# Editing a nanobody against a Kurthia HAD family hydrolase

A phenylalanine in a loop of the target, a HAD family hydrolase from Kurthia, gathers a cluster of the starting nanobody's nonpolar side chains around its ring. Elsewhere on the site, a tryptophan from the nanobody's second binding loop, CDR2, lies against a largely hydrophobic patch. All structures and binding effects here come from computation, not measurement.

Target sequence: MRFVFNLEETISFNGKIVSPYLTEMLTFLAEQGHETIFVSSKSIRDMMALLNKRFHHNKLIGGNGAVICYRGNVEQIVAFSTALFTQLKEIILKYDATYLIESDWDYAYTGGAYHRIINFVDPFKLAENLPIDAIPNAWKITILSASNRQGMIKELHTLKINMKLIDDGEMIEMTPPGLNKWNSLRTLGVQKRNYVVFGRDDDDVSMFDHAQYTVLIGKNPMLQQYADEVVEIDERIEPKIVETCKKLSVKYAVR

Starting binder: QVQLQESGGGSVQAGGSLTLSCAASGYTDNILVMGWFRQAPGKENEGVAAILTSWDRTTYADSVKGRFTISRDNAKDTVYLRMNSLKPEDTAIYYCASILLDLDNDYPKMYWGQGTQVTVSS

The two are predicted to dock like this:
């Protein structure tokens, strides 16, 4: 059976690396002949920081479905269309904005040399800072500053993009429209009704809707209607996740 | 804790070759990147080469591209820096470094070796 885990506040708590206890449970699932797949809103580099390196060659989905990886390679990127990216570049220029734009592995960055967004991800310069016009497949744009931020936000709302204010409204995060975590699982060869999913966020709905079995971690009104099982977050969260995984490992045993 | 042990430094004439090695020990499972920095007399510390320990990714400073090669042996938690066509300006103390990304900390956790001297005479 395929076990699909969202990372944030599902098996990685408080921004911490997945614990040794849960890491051994994930290893046990693999030993029983199951496959473990990881999904996150974070970049692939940030996901790799949350997972023991034994899982870095697994199927990984970053950017809420935008970045699809397997066997240590980026297999596919769901990027802004050429037309939409051209419009976004025009708006960036109009408002004299500074930014981080992420591509396959490289980026375009005009922020400060030690801004926290870049220094935690690429301290050894494993990726290259490219000019904005050299970015082939932009999948995320983060606006760090702008001359008229409210005017920029208003204009961005006229575009078909996913937009989120982050860092207490100081930054604007944008991703391509129509991102779908289920479609990213399909790209990796996952079949309808042939995986178990552990999730928490509204963005997990597409995976819950197509799963064989669904486990909701904590409370989410949108996911509640799709959940086969709910595990509440408390001091026993990790033992409860292990109990659920062991039960499902037996239920969906490979024969 | 990660501990780094460097070896392979020394003196060589211009055009010569050296290979540095760095063995990591301790809790190495969380090492994302290993690499080399160098500090020449009177200059700032600069990155030379780095390798991702889990994926097939390397990077090099422009000044060493085509002359230096970084490689890894994950079974030994060891990285190597093969330095060919050495020049007097490559003279520096070479430091092995590793980085663990820990999202509980606003800064990357970097571990450094003691450094090894490379001297290239003309």
């Amino acid at each position: 059976m395929r076990f699909v885990f969202n990372l944030e506040e599902t098996i990685s708590f408080n921004g911490k690396i997945v614990s040794p206890y849960l890491t051994e449970m994930l290893t046990f699932l693999a030993e029983q002949g199951h496959e473990t797949i990881f999904v996150s809103s974070k970049s692939i580099r940030d996901m790799m920081a949350l997972l023991n390196k034994r899982f870095h060659h697994n199927k990984l989905i970053g950017g809420n479905g935008a970045v699809i990886c397997y066997r240590g390679n980026v297999e596919q990127i769901v990027a802004f269309s050429t037309a939409l990216f051209t419009q976004l570049k025009e708006i960036i220029l109009k408002y004299d904005a500074t930014y981080l734009i992420e591509s396959d592995w490289d980026y375009a960055y005009t922020g400060g040399a030690y801004h926290r967004i870049i220094n935690f991800v690429d301290p050894f310069k494993l990726a290259e800072n490219l000019p904005i016009d050299a970015i082939p497949n932009a999948w995320k744009i983060t606006i760090l500053s702008a001359s008229n931020r409210q005017g920029m936000i208003k204009e961005l709302h006229t575009l078909k993009i996913n937009m989120k204010l982050i860092d207490d409204g100081e930054m604007i995060e944008m991703t391509p429209p129509g991102l779908n975590k289920w479609n990213s699982l399909r790209t990796l060869g996952v079949q309808k009704r042939n995986y178990v999913v552990f999730g928490r966020d509204d963005d997990d709905v597409s995976m819950f809707d197509h799963a064989q079995y669904t486990v909701l971690i904590g409370k989410n009104p949108m996911l509640q209607q799709y959940a086969d099982e709910v595990v509440e977050i408390d001091e026993r969260i990790e033992p409860k996740i292990v109990e659920t995984c062991k039960k499902l490992s037996v239920k969906y045993a490979v024969r | 804790q990660v501990q780094l042990q460097e070896s392979g430094g020394g003196s060589v004439q211009a055009g010569g070759s050296l290979t540095l090695s760095c063995a990591a020990s301790g809790y190495t499972d969380n090492i994302l990147v290993m690499g080399w920095f160098r500090q020449a007399p009177g200059k700032e510390n600069e990155g030379v080469a780095a390798i991702l320990t889990s994926w097939d990714r390397t990077t090099y400073a422009d000044s060493v591209k085509g002359r230096f090669t970084i490689s890894r042996d994950n079974a030994k938690d060891t990285v190597y820096l093969r330095m060919n066509s050495l020049k007097p300006e490559d003279t520096a103390i070479y430091y092995c470094a590793s980085i663990l990304l820990d999202l509980d900390n606003d800064y990357p956790k970097m571990y450094w070796g003691q450094g090894t001297q490379v001297t290239v005479s003309s």

Residues are numbered sequentially along each chain, not by an antibody scheme. Each round edits the running best, beginning with the starting binder.

## Round 1: tryptophan 55 to threonine

Does the variant with tryptophan 55 to threonine still hold onto the target as well as before? No, it is predicted to hold on less well, and the edit is dropped.

The binder's Trp55 touches target Ile44, Met48, His56, Cys69, Gly72 and Trp105, and hydrogen-bonds to the His56 backbone. With threonine, no reliable binding arrangement emerges. The small side chain probably cannot cover so broad a patch.

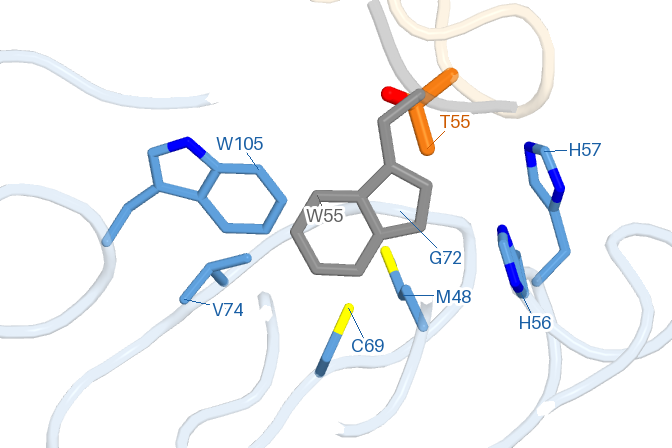
Tryptophan 55 to threonine, with the old side chain gray, the new one orange, and target residues including Met48, His56 and Trp105 blue. Only one of the repeated predictions is pictured each time, with dashes for its possible hydrogen bonds; only those that persist from model to model count as bonds in the text.

## Round 2: leucine 32 to phenylalanine, leucine 101 to serine

Does the binder gain or lose affinity with leucine 32 to phenylalanine and leucine 101 to serine? It gains predicted affinity, and both edits carry forward.

In CDR1, position 32 trades target Met48 for Ala49 and His56, while Ser101 in CDR3 touches Ala49 as leucine did. Binder Asn30 gains a hydrogen bond to target Asn52, and binder Arg57 to the target's Gly72 backbone, though Trp55 leaves target Ile44. The new ring may suit this helical surface, but neither edit can take sole credit.

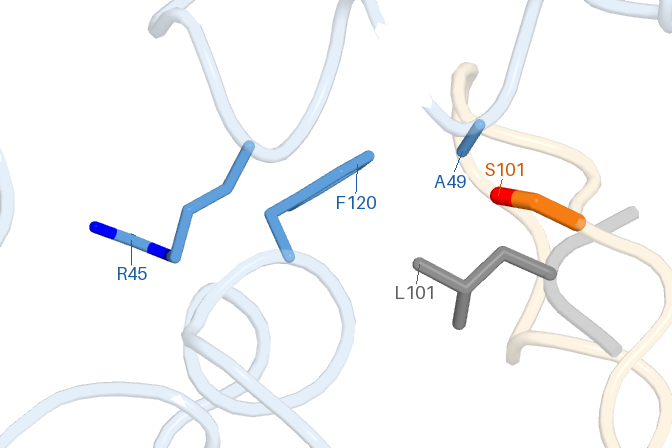
Leucine 101 to serine, beside target Arg45, Ala49 and Phe120.

## Round 3: asparagine 30 to aspartate, arginine 57 to leucine, proline 108 to leucine

Do asparagine 30 to aspartate, arginine 57 to leucine and proline 108 to leucine improve recognition of the target? Yes, modelled recognition improves, and all three join the running best.

Asp30 preserves CDR1's contact with target Ile17 and hydrogen bond to Asn52. Leu57 in CDR2 gives up the bond to target Gly72 and rests on Trp105. In CDR3, where proline only grazed target Asn119 and Pro123, Leu108 meets Ala49, while binder Leu103 and Tyr107 lose target Leu50 and Asn119, respectively. The leucines' nonpolar packing could explain the gain, though the edits' effects cannot be separated.

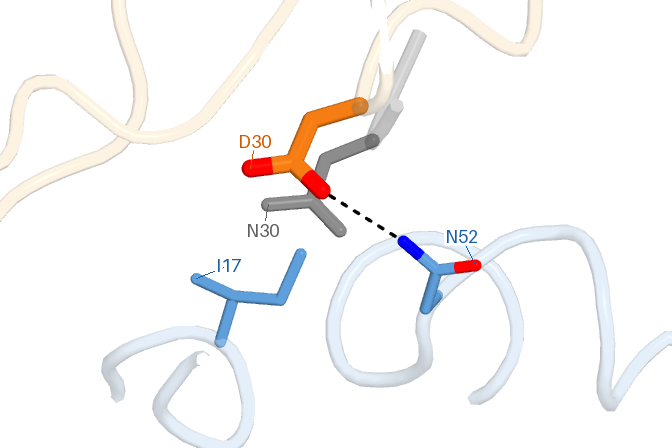
Asparagine 30 to aspartate, with target Ile17 and Asn52.

## Round 4: aspartate 30 to serine, phenylalanine 32 to isoleucine, valine 33 to threonine

What do aspartate 30 to serine, phenylalanine 32 to isoleucine and valine 33 to threonine do to affinity? They lower it in the prediction, so the running best stands.

Ser30 has no lasting hold on target Ile17 or Asn52. Ile32 reaches only target Ala49, whereas the running best's phenylalanine also touches Met48 and His56. Thr33 stays against target Phe124 and Leu126 but brings a hydroxyl to their oily surface. Any of these changes might outweigh binder Ile99's new contact with target Pro123.

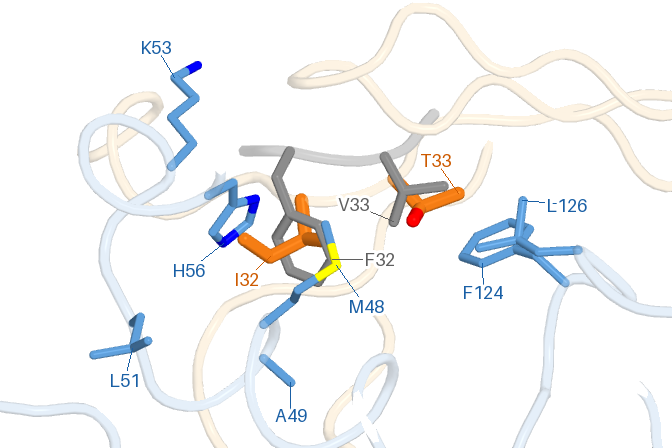
Phenylalanine 32 to isoleucine and valine 33 to threonine, near target Met48, Ala49, His56, Phe124 and Leu126.

## Round 5: leucine 52 to arginine, serine 54 to tryptophan, isoleucine 99 to valine

Is binding tighter, looser or the same with leucine 52 to arginine, serine 54 to tryptophan and isoleucine 99 to valine? It is predicted to be far looser, and the edits are discarded.

In the running best, Leu52 lies against target Met48 and Leu126, Ser54 hydrogen-bonds to target His56, and Ile99 touches target Phe124. The variant cannot be placed with confidence. A charge among nonpolar neighbours, or a bulky ring replacing a small hydroxyl, could be responsible.

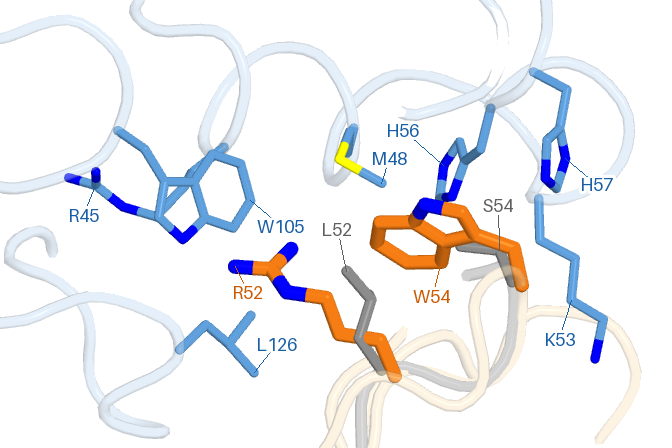
Serine 54 to tryptophan and leucine 52 to arginine, overlaid on the earlier pose near target Met48, His56 and Leu126.

## Round 6: isoleucine 31 to valine

Is isoleucine 31 to valine worth synthesizing if you want tighter binding? Probably not: predicted binding is about the same, and isoleucine stays.

Either residue hydrogen-bonds to target Lys53 through its backbone, which may be why trimming this CDR1 side chain matters little.

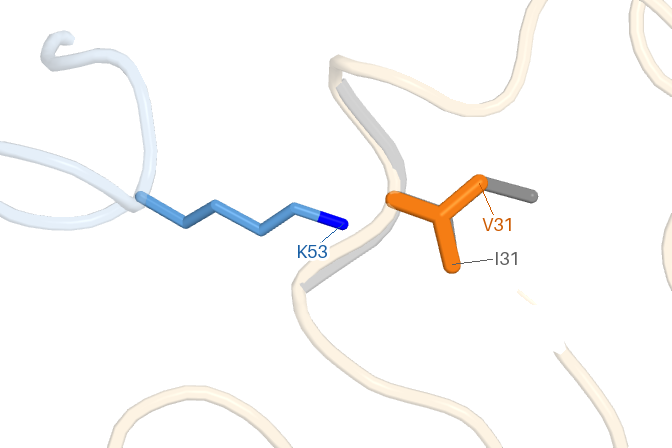
Isoleucine 31 to valine, next to target Lys53.

## Round 7: phenylalanine 32 to leucine

Does the binder hold on as well after phenylalanine 32 to leucine? No, its computed hold is weaker, so the edit is set aside.

Leucine keeps target Ala49 but loses Met48 and His56. Binder Asp29 also loses its hydrogen bond to target Asn52 and salt bridge to Arg54, and Ile31 its bond to target Lys53. In this pose, the ring seems to support the neighbouring stretch of CDR1 better than leucine does.

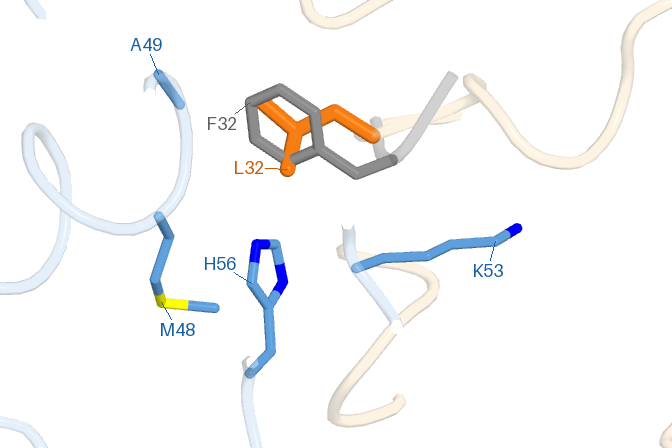
Phenylalanine 32 to leucine, with target Met48, Ala49, Lys53 and His56.

## Round 8: phenylalanine 32 to proline, valine 33 to proline, serine 54 to threonine

Is affinity gained or lost with phenylalanine 32 to proline, valine 33 to proline and serine 54 to threonine? Predicted affinity falls sharply, and none is kept.

The original residues span the site from target Met48 and His56 to Phe124 and Leu126, and the variant finds no convincing fit. Adjacent prolines may distort CDR1, and threonine's extra methyl may crowd target His56.

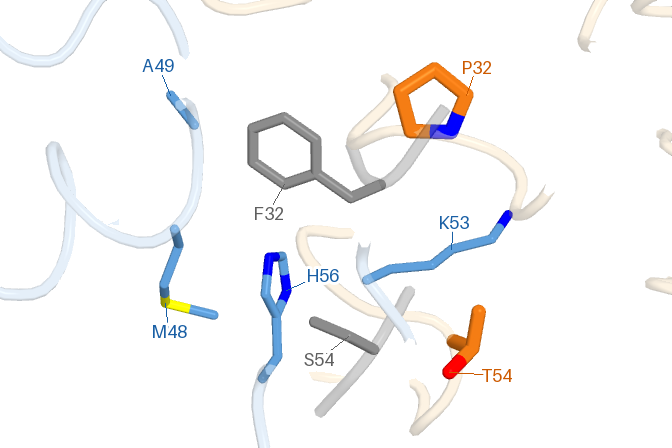
Serine 54 to threonine and phenylalanine 32 to proline, overlaid on the earlier pose beside target Met48, Ala49, Lys53 and His56.

## Round 9: aspartate 29 to asparagine, serine 54 to leucine, leucine 108 to methionine

Does recognition improve with aspartate 29 to asparagine, serine 54 to leucine and leucine 108 to methionine? No, it is predicted to worsen greatly, leaving the running best unchanged.

Asparagine lacks the charge that pairs with target Arg54, leucine lacks the hydroxyl that bonds to target His56, and methionine replaces a branched chain resting on target Ala49. With no dependable structure for the variant, the main cause remains open.

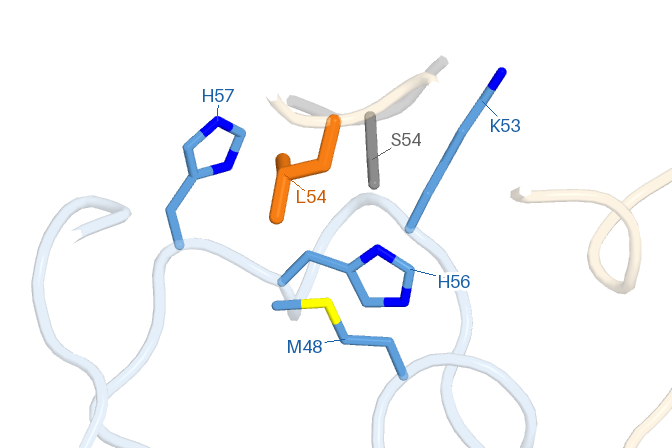
Serine 54 to leucine, near target Met48, Lys53, His56 and His57.

## Round 10: isoleucine 31 to leucine, leucine 52 to phenylalanine

What happens to affinity with isoleucine 31 to leucine and leucine 52 to phenylalanine? Computed affinity drops steeply, and both are rejected.

The variant's placement is uncertain. Since position 31 bonds through its backbone and tolerates valine, the likelier cause is the ring at 52, which may not fit where leucine meets target Met48 and Leu126. That edit is not tested alone, however.

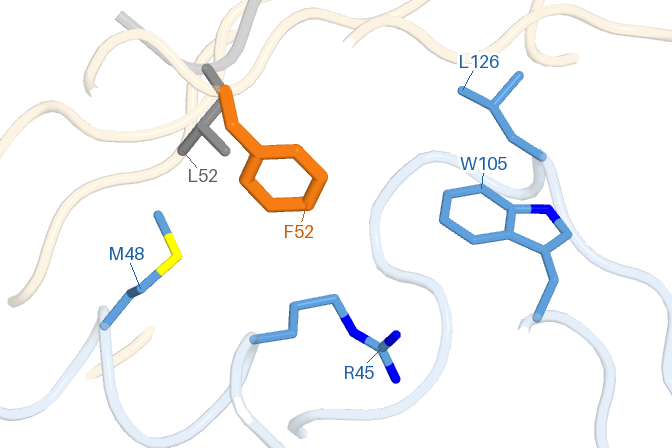
Leucine 52 to phenylalanine, among target Arg45, Met48, Trp105 and Leu126.

## Round 11: phenylalanine 32 to aspartate

What is your verdict on phenylalanine 32 to aspartate: tighter, looser or the same? Tighter, by prediction, and this becomes the running best.

The binder shifts on the target. Position 32 leaves target Met48, Ala49 and His56 for Phe124, which binder Leu52 now also touches, and binder Thr53 gains a hydrogen bond to target Lys53. In exchange, binder Asp29 loses target Asn52 and Arg54, framework Phe37 loses target Phe124, and framework Asp62 approaches the like-charged target Glu128.

Aspartate against an aromatic ring does not itself explain the gain. The benefit probably comes from the new pose, so phenylalanine's advantage over leucine may apply only to the old one.

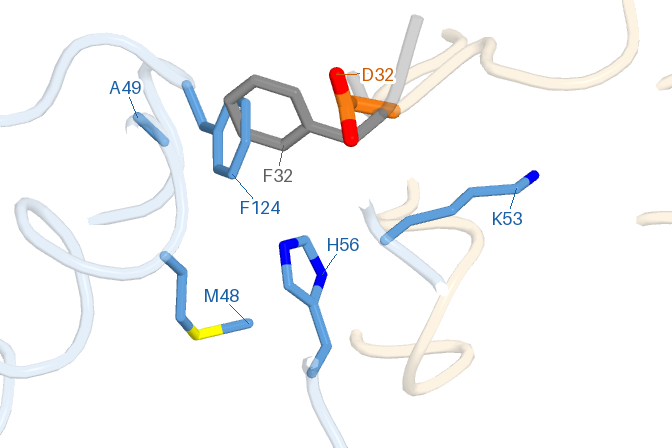
Phenylalanine 32 to aspartate, with target Met48, Ala49, His56 and Phe124.

## Round 12: leucine 52 to isoleucine, isoleucine 99 to tryptophan

For tighter binding, is it worth making leucine 52 to isoleucine with isoleucine 99 to tryptophan? No, the variant is expected to bind far worse and is dropped.

Both original side chains press against target Phe124, and their replacements yield no trustworthy pose. Packing around that ring may be sensitive to altered branching, added bulk or both.

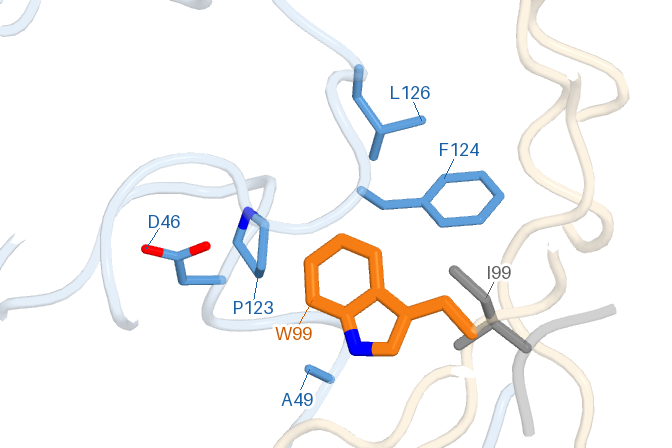
Isoleucine 99 to tryptophan, near target Ala49, Pro123, Phe124 and Leu126.

## Round 13: leucine 108 to phenylalanine

Does the binder hold on as well with leucine 108 to phenylalanine? No, its predicted hold is much weaker, so leucine stays.

In the shifted pose, Leu108 nestles among target Ile17, Ala49, Pro123 and Phe124. Phenylalanine keeps all but Ile17, and the backbone hydrogen bond between binder Asp106 and target Ile17 disappears. The larger, rigid ring plausibly nudges CDR3 out of place.

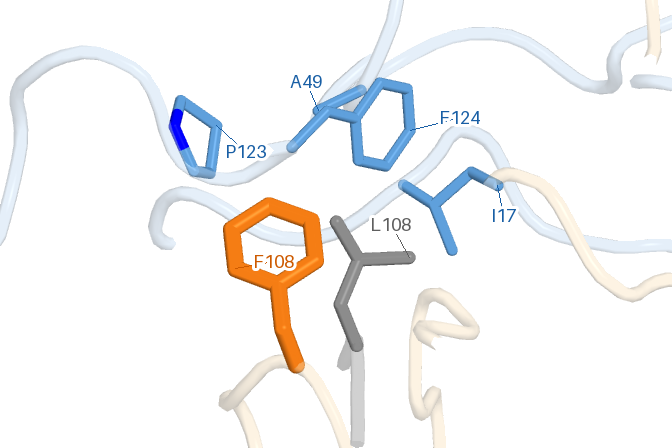
Leucine 108 to phenylalanine, among target Ile17, Ala49, Pro123 and Phe124.

## Round 14: serine 54 to asparagine

Does serine 54 to asparagine gain or lose affinity? It loses a great deal of predicted affinity, and serine is retained.

Ser54 touches and hydrogen-bonds to target His56. Asparagine keeps the backbone bond to target His57 but leaves His56, lying against Lys53 and His57 and bonding to the Lys53 backbone. Binder Thr53 and Asp106 lose their bonds to target Lys53 and Ile17, although Leu52 regains target Met48. Polarity alone seems insufficient here, and serine's small size probably matters too.

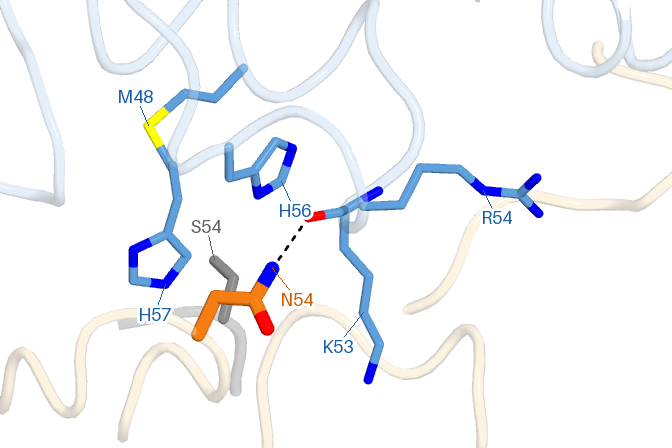
Serine 54 to asparagine, beside target Lys53, His56 and His57.

## The resulting design

The overall best comes from round 11 and is predicted to bind far better than the start. It carries asparagine 30 to aspartate, leucine 32 to aspartate, arginine 57 to leucine, leucine 101 to serine and proline 108 to leucine, and its interface is modelled with confidence.

Final binder: QVQLQESGGGSVQAGGSLTLSCAASGYTDDIDVMGWFRQAPGKENEGVAAILTSWDLTTYADSVKGRFTISRDNAKDTVYLRMNSLKPEDTAIYYCASILSDLDNDYLKMYWGQGTQVTVSS

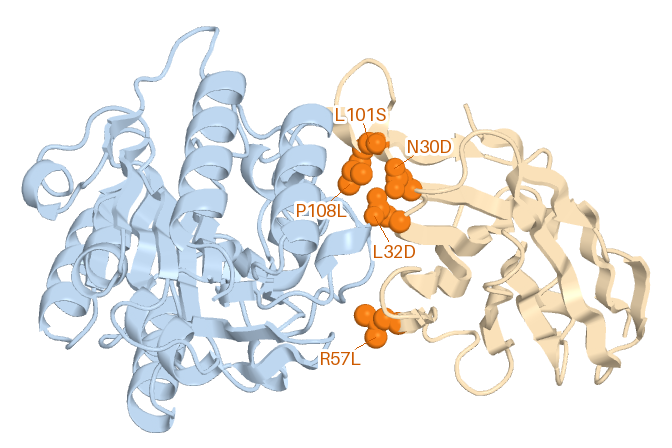
The whole final complex, with the target pale blue, the binder pale orange and side chains that differ from the start as orange spheres.

## What this target wants from a binder

Around target Phe124 and Leu126, the predictions favor moderately sized aliphatic side chains: binder Val33, Leu52, Ile99 and Leu108. They favor a broad aromatic, Trp55, on the patch around target Met48 and Trp105, with Leu57 alongside, and a small hydroxyl, Ser54, at target His56.

CDR1 contributes hydrogen bonds to target Asn52 and Lys53 and allows more variety. Position 31 accepts valine, while at 32 phenylalanine outperforms leucine and aspartate does better still, with a shifted pose.

The predictions argue against shrinking Trp55 to threonine, enlarging Ser54 or putting phenylalanine at 108. Bulk or charge at 52, tryptophan at 99 and prolines in CDR1 also look unfavorable, though that evidence comes only from combined edits.